# Tuning a minibinder against a Deinococcus cupin protein

Our target is a cupin domain-containing protein from Deinococcus: MHQAKIDETPLRYDTYGPGYLSRGPRTDFGVVVLPPGQDFPNHYHEQTEESFFTLEGHVTLWTNGRRIELGPGDYHRCDPMEMHYFVNEGEVPWRAVFIKAPHNPGDGVTVEWKPGQPVPRIGPDLREE

Our starting design is a 76-residue minibinder: GVKITRQNPYKDQPEALEEYRQEVRALLAAIAAGNTEGLDPFRAQILRMYESMALALDDPADQELTRELIRAMRAR

Here is the predicted structure of the unmutated complex.
């Protein structure tokens, strides 16, 4: 059995970023906070799908050049090899649950990109033999 | 060109990194005692996860600890 509470869970950057309520063995479950104006680096996961469920506020998601707005009650799943860049362009903090499956903390790859730049091409399908 | 960097999931998270080390050492001990094969419905997934970790960790000692586990899992 494992239990955790959001208000007792440290965020990676103290006042913002991801905080893990549960980490493995099969899935990760956490909370992410982005204050107004804060972004999170563009990246993808090689194996892991990552789902977001927005609790409060709004966030702009850029995924492979497509702009998507998410607000309270909205669900979005980033599939493996889909780049995603989050920025809070609003005036209140964005807070969301994130779920990663399968648990693979080493499969994240940062691809430096900001809106307005050409969308980079990343490697071929990583299907295993 | 575009800068692409594999993330270290435990960067600046020393408590999480120490928990990872303890997990790897416990698995190594269990393999040495013959105890993990019965849990292996996820063997391929677990191997891929530790292969990703060996690439992601910055400290060579942590990389080598992880590779030791990968070798031990493959030898069984």
């Amino acid at each position: 059995m494992h239990q955790a509470k959001i208000d007792e869970t440290p965020l990676r950057y103290d006042t913002y970023g991801p905080g893990y309520l549960s980490r493995g063995p099969r899935t990760d479950f956490g909370v992410v906070v982005l204050p107004p104006g804060q972004d999170f680096p563009n990246h993808y996961h090689e194996q892991t799908e990552e789902s977001f469920f927005t609790l409060e506020g709004h966030v702009t998601l850029w995924t492979n050049g497509r702009r998507i707005e998410l607000g309270p009650g909205d669900y979005h799943r980033c599939d493996p090899m889909e780049m995603h860049y989050f920025v809070n362009e609003g005036e209140v903090p964005w807070r969301a649950v994130f779920i990663k499956a399968p648990h693979n903390p080493g499969d994240g790859v940062t691809v430096e990109w900001k809106p307005g730049q050409p969308v980079p091409r990343i490697g071929p399908d990583l299907r295993e033999e | 060109g575009v800068k692409i960097t594999r993330q270290n999931p435990y960067k600046d998270q020393p408590e999480a990194l120490e928990e990872y080390r303890q997990e790897v050492r416990a698995l190594l001990a269990a393999i040495a005692a013959g105890n993990t094969e019965g849990l292996d419905p996820f063997r391929a997934q677990i191997l891929r996860m530790y292969e990703s970790m060996a690439l992601a960790l910055d400290d060579p000692a942590d990389q080598e600890l992880t590779r030791e586990l990968i070798r031990a899992m493959r030898a069984r």

The site centers on the target's stretch from Asn104 to Glu112, a loop running into a strand. The binder lays its first strand alongside and rests its second helix on the loop, with the target's Arg26, Glu46 and Gln47 nearby.

Structures and outcomes alike are computed, so a change in binding means a change in how a model rates the predicted interface. Every mutation is in the binder, and each mutant is compared with the parent, our best design so far.

## Phenylalanine 42 to leucine

We begin in a binder loop, where Phe42 lies against the target's Arg26. Predicted affinity falls, and the model cannot place the mutant reliably. Perhaps leucine misses the flat face that a ring offers arginine.

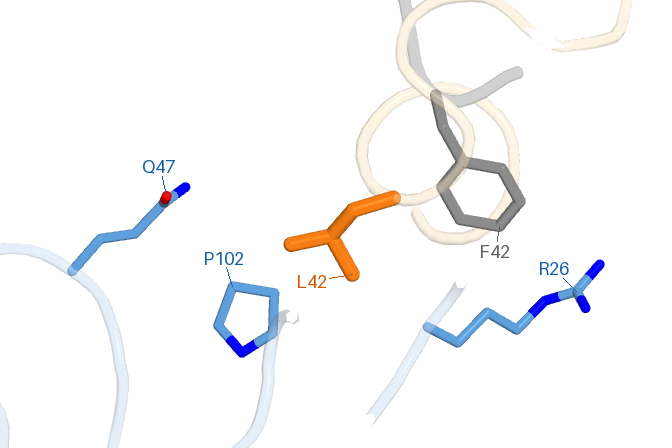
Phenylalanine 42 to leucine near the target's Arg26, with the old side chain gray, the new one orange and target residues blue. Each close-up shows one of several predicted models, with close polar atoms joined by dashes; the text goes by what most predictions agree on, which may be fewer bonds.

## Arginine 6 to phenylalanine, phenylalanine 42 to tryptophan

Arg6 forms a salt bridge with the target's Glu46 and hydrogen-bonds to its Gly106 backbone, while Phe42 touches its Arg26. Predicted binding is weaker, again with an uncertain pose. Phenylalanine can make neither of Arg6's bonds, though tryptophan may share the blame.

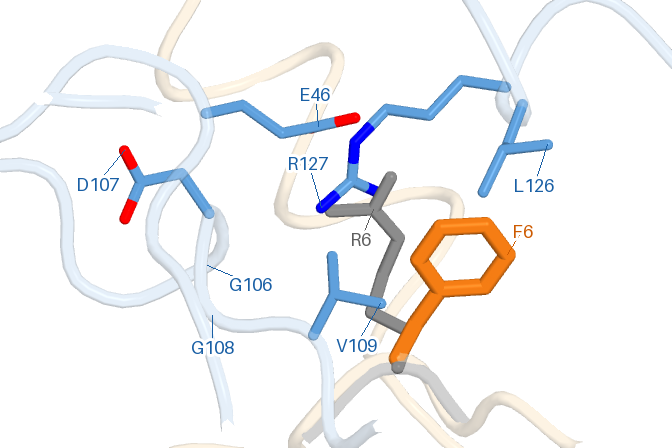
Arginine 6 to phenylalanine beside the target's Glu46 and Gly106.

## Serine 52 to tyrosine, methionine 53 to valine

On the second helix, Ser52 hydrogen-bonds to the target's Asn104, and Met53 covers its Pro105. The pair is predicted to be tolerated, without improving on the parent. Tyrosine loses the hydrogen bond but reaches the target's Glu46, while valine only grazes the loop, so gains and losses may cancel.

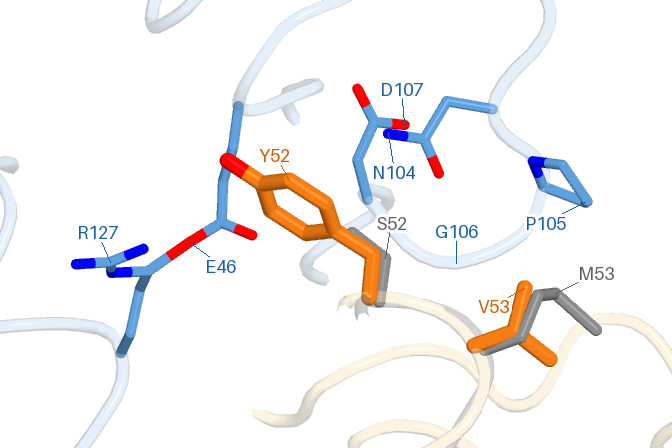
Serine 52 to tyrosine and methionine 53 to valine by the target's Glu46, Asn104 and Pro105.

## Threonine 5 to histidine, alanine 54 to aspartate

Thr5 pairs backbone to backbone with the target's Thr110; Ala54 has no lasting target contact. Predicted affinity rises sharply, and this becomes the parent. Histidine keeps the pairing and also leans on Thr110, and the binder's Ile4 picks up the target's Leu126. Asp54 stays off the interface, but we cannot divide the credit.

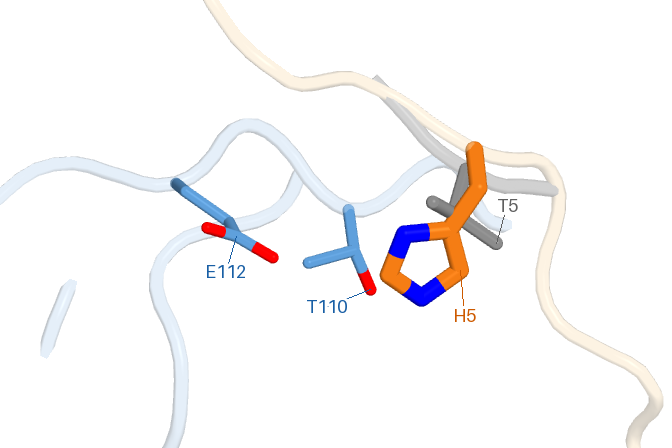
Threonine 5 to histidine beside the target's Thr110 and Glu112.

## Phenylalanine 42 to tyrosine

Back to the ring against the target's Arg26. Predicted binding is stronger, so we carry Tyr42 forward. It keeps the packing and adds a hydrogen bond to Arg26, which suggests that the new hydroxyl is responsible.

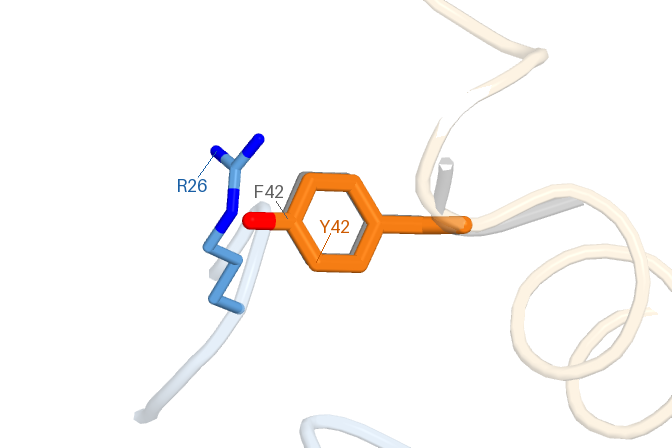
Phenylalanine 42 to tyrosine next to the target's Arg26.

## Histidine 5 to leucine, arginine 6 to lysine, glutamine 45 to threonine

His5 leans on the target's Thr110, and Arg6 bridges to its Glu46. In this parent, Gln45 hydrogen-bonds to the target's Gln47 and touches its Pro102. The mutant scores far below the parent. Lysine preserves Arg6's bonds, but the Thr110 packing and Gln47 bond vanish, and either loss could matter.

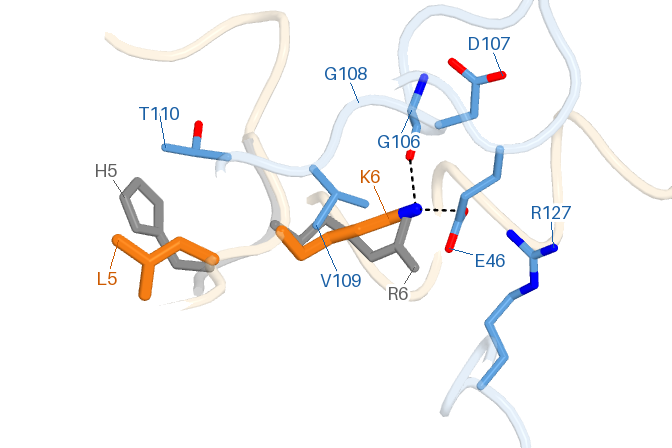
Arginine 6 to lysine and histidine 5 to leucine near the target's Glu46 and Thr110.

## Glutamine 7 to asparagine

Gln7 pairs with the target's Gly108 backbone, rests on its Gly108 and Val109, and hydrogen-bonds to its Thr110. Predicted affinity is essentially unchanged, and the parent stays. Asparagine keeps all this and adds a bond to the Thr110 backbone, so a shorter amide apparently serves too.

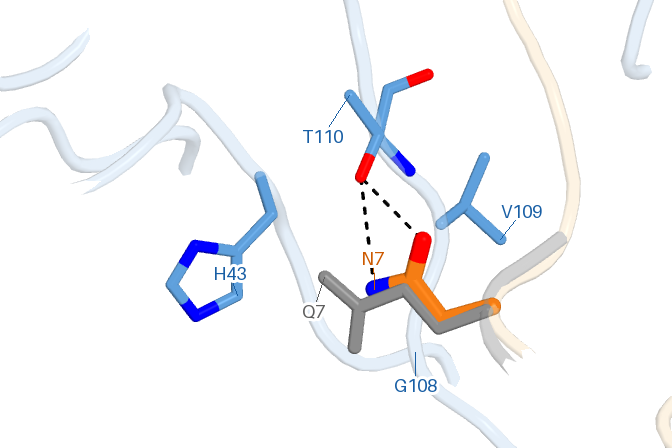
Glutamine 7 to asparagine by the target's Gly108, Val109 and Thr110.

## Leucine 39 to valine, alanine 56 to serine

Leu39 makes no regular target contact, whereas Ala56 sits against the target's Gly106. Predicted affinity decreases, even though serine adds a hydrogen bond to that glycine's backbone. The spot may be tight, or Val39 may disturb the binder's own packing.

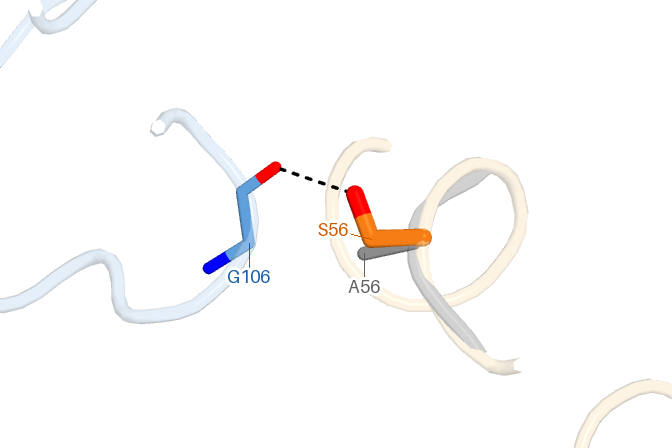
Alanine 56 to serine against the target's Gly106.

## Glutamine 7 to alanine, glutamine 45 to alanine

These glutamines hydrogen-bond to the target's Thr110 and Gln47, respectively. The combination is predicted to be severely damaging. Ala7 keeps only its backbone pairing and Ala45 loses touch with the target, so at least one amide probably matters.

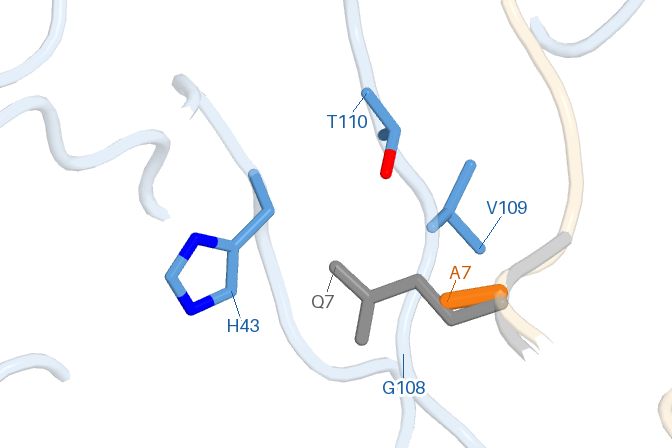
Glutamine 7 to alanine by the target's Gly108, Val109 and Thr110.

## Isoleucine 4 to leucine, tyrosine 10 to histidine

Ile4 rests on the target's Val111, and Tyr10 just brushes its Arg23 and Pro105. Predicted binding is much weaker, with no dependable pose. Isoleucine generally suits strands better than leucine, but either mutation could be responsible.

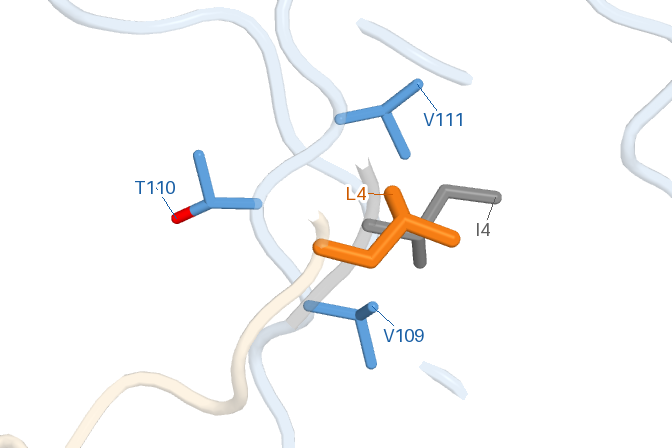
Isoleucine 4 to leucine near the target's Val111.

## Arginine 6 to alanine, glutamine 7 to aspartate

Arg6 holds the target's Glu46 and Gly106, and Gln7 its Gly108 through Thr110. Predicted affinity falls steeply. Aspartate keeps Gln7's contacts, while alanine loses both of Arg6's bonds. That points toward Arg6, although the added negative charge could also hurt.

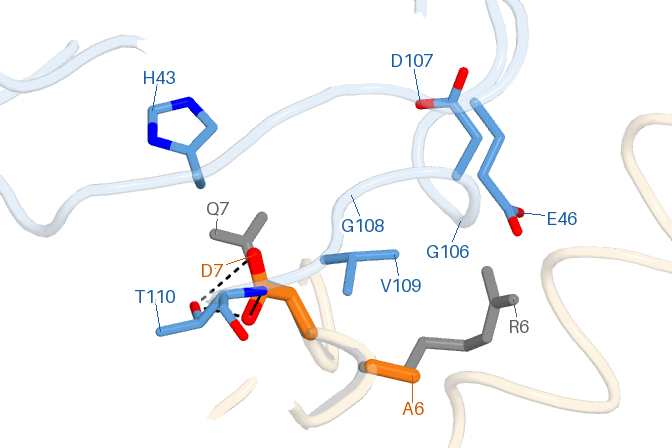
Glutamine 7 to aspartate and arginine 6 to alanine near the target's Glu46 and Thr110.

## Glutamine 7 to histidine, serine 52 to arginine

Gln7 hydrogen-bonds to the target's Thr110, and Ser52 to its Asn104. This mutant scores far below the parent. Histidine bonds to the target's Arg12 and arginine bridges to its Glu46, but both original bonds go, as do the binder's contacts with the target's Gln47. The new interactions seem a poor exchange.

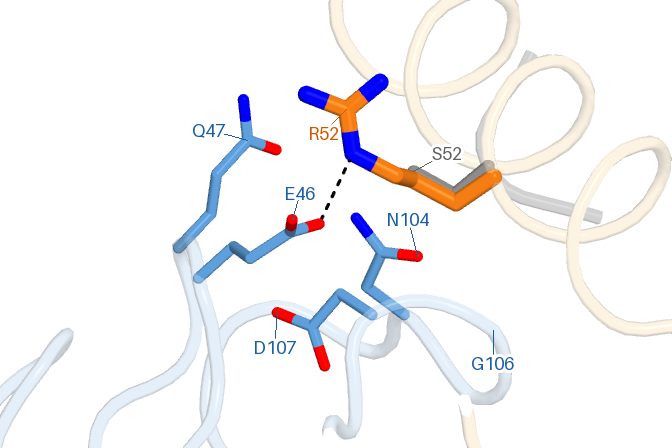
Serine 52 to arginine near the target's Glu46, Gln47 and Asn104.

## Threonine 66 to valine

Thr66, on the third helix, has no persistent target contact. Predicted affinity decreases greatly. Valine makes none either, and the contacts do not explain the result.

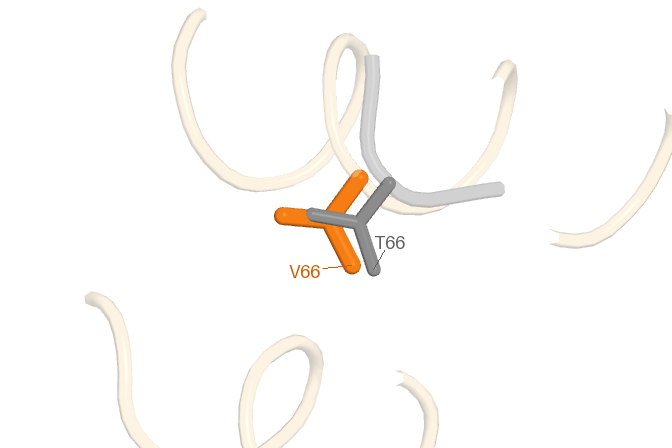
Threonine 66 to valine, with no target residue close enough to draw.

## Tyrosine 10 to arginine, glutamine 45 to valine

Tyr10 skims the target's Arg23 and Pro105, and Gln45 bonds to its Gln47. Predicted binding is far weaker, and the pose is uncertain. Valine cannot make that bond, and Arg10 might repel the target's Arg23.

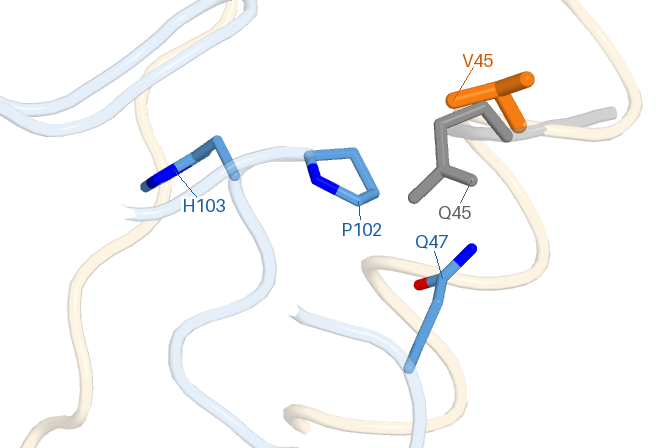
Glutamine 45 to valine, laid onto the parent's pose, near the target's Gln47 and Pro102.

## Tyrosine 50 to phenylalanine

Tyr50 is on the second helix, without a regular target partner. The mutation is predicted to be damaging. Phenylalanine gains no contact, so the interface offers no explanation; the hydroxyl may help the binder's own fold.

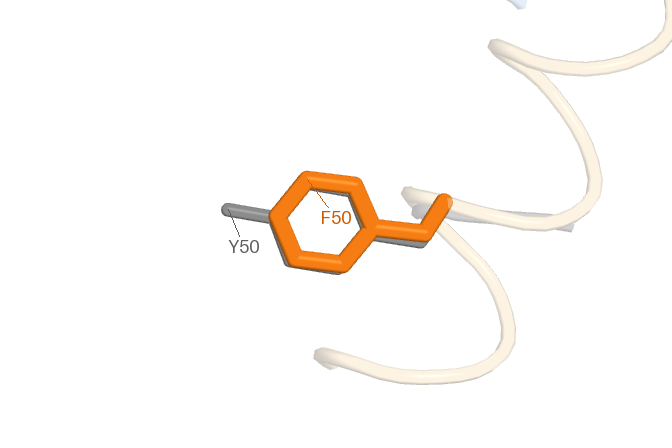
Tyrosine 50 to phenylalanine, with no target residue close enough to draw.

## Alanine 56 to threonine

We return to Ala56, against the target's Gly106. Predicted affinity falls sharply. Threonine still touches that glycine, but as with serine, a larger, more polar side chain may fit poorly against bare backbone.

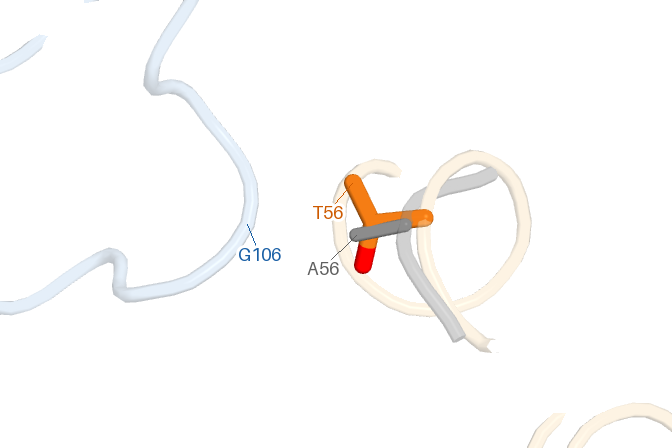
Alanine 56 to threonine against the target's Gly106.

## Histidine 5 to threonine, tyrosine 42 to arginine, methionine 49 to isoleucine

His5 leans on the target's Thr110, Tyr42 bonds to its Arg26, and Met49 covers its Asn104 and Pro105. Predicted affinity increases, and we keep all three mutations.

Thr5 retains just the backbone pairing, so histidine's extra packing looks dispensable here. Arg42 hydrogen-bonds to the target's Pro25 backbone, despite the like charge of Arg26 nearby. Ile49 shifts onto the target's His103 and Asn104, and the binder's Met53 gains its Gly106. A better seat on the loop may help, but no mutation is isolated.

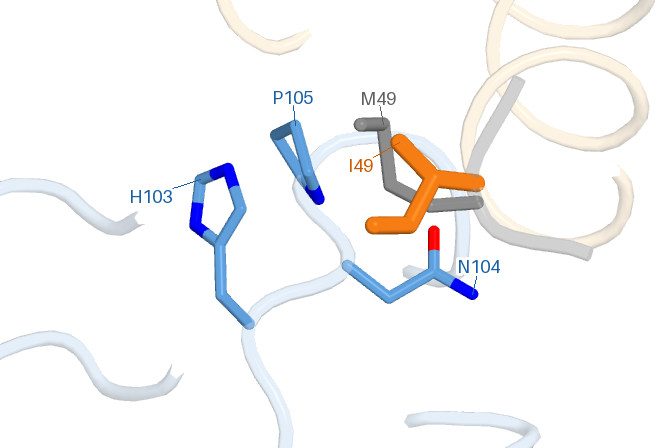
Methionine 49 to isoleucine over the target's His103, Asn104 and Pro105.

## What this target wants

That mutant is our best design overall: GVKITRQNPYKDQPEALEEYRQEVRALLAAIAAGNTEGLDPRRAQILRIYESMDLALDDPADQELTRELIRAMRAR

It differs from the start by Arg42, Ile49 and Asp54, and its predicted binding is much stronger, with a confidently modelled interface.

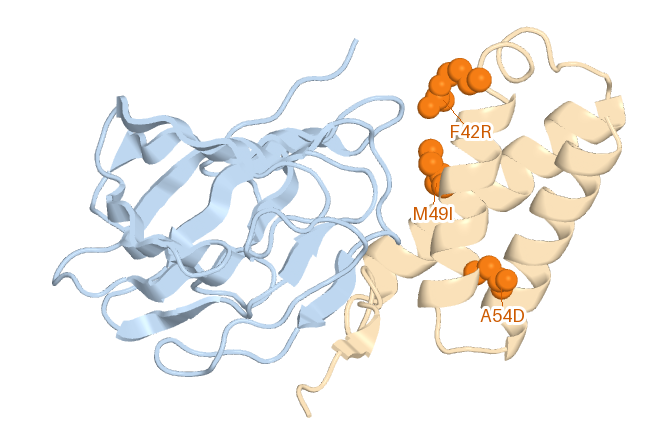
The final complex, with the target pale blue, the binder pale orange and side chains that differ from the start as orange spheres.

The predictions favor backbone pairing from binder positions 3, 5 and 7 to the target's Glu112, Thr110 and Gly108. Along that edge, they favor isoleucine at 4 against the target's Val111, arginine at 6 for its Glu46, and an amide at 7 for its Thr110.

At binder position 42, they favor a side chain that hydrogen-bonds around the target's Pro25 and Arg26: tyrosine or, alongside other changes, arginine. Glutamine at 45 appears worth keeping for the target's Gln47, though it never changes alone. Over the target's loop, the best design places hydrophobic side chains at 49 and 53, serine at 52 and a small alanine at 56.

The predictions argue against leucine at 42, extra bulk at 56 and trading established hydrogen bonds for new ones. They also favor keeping Asp54, Tyr50 and Thr66 in the binder, and the last two warn us that a residue with no target contact can still be costly to change.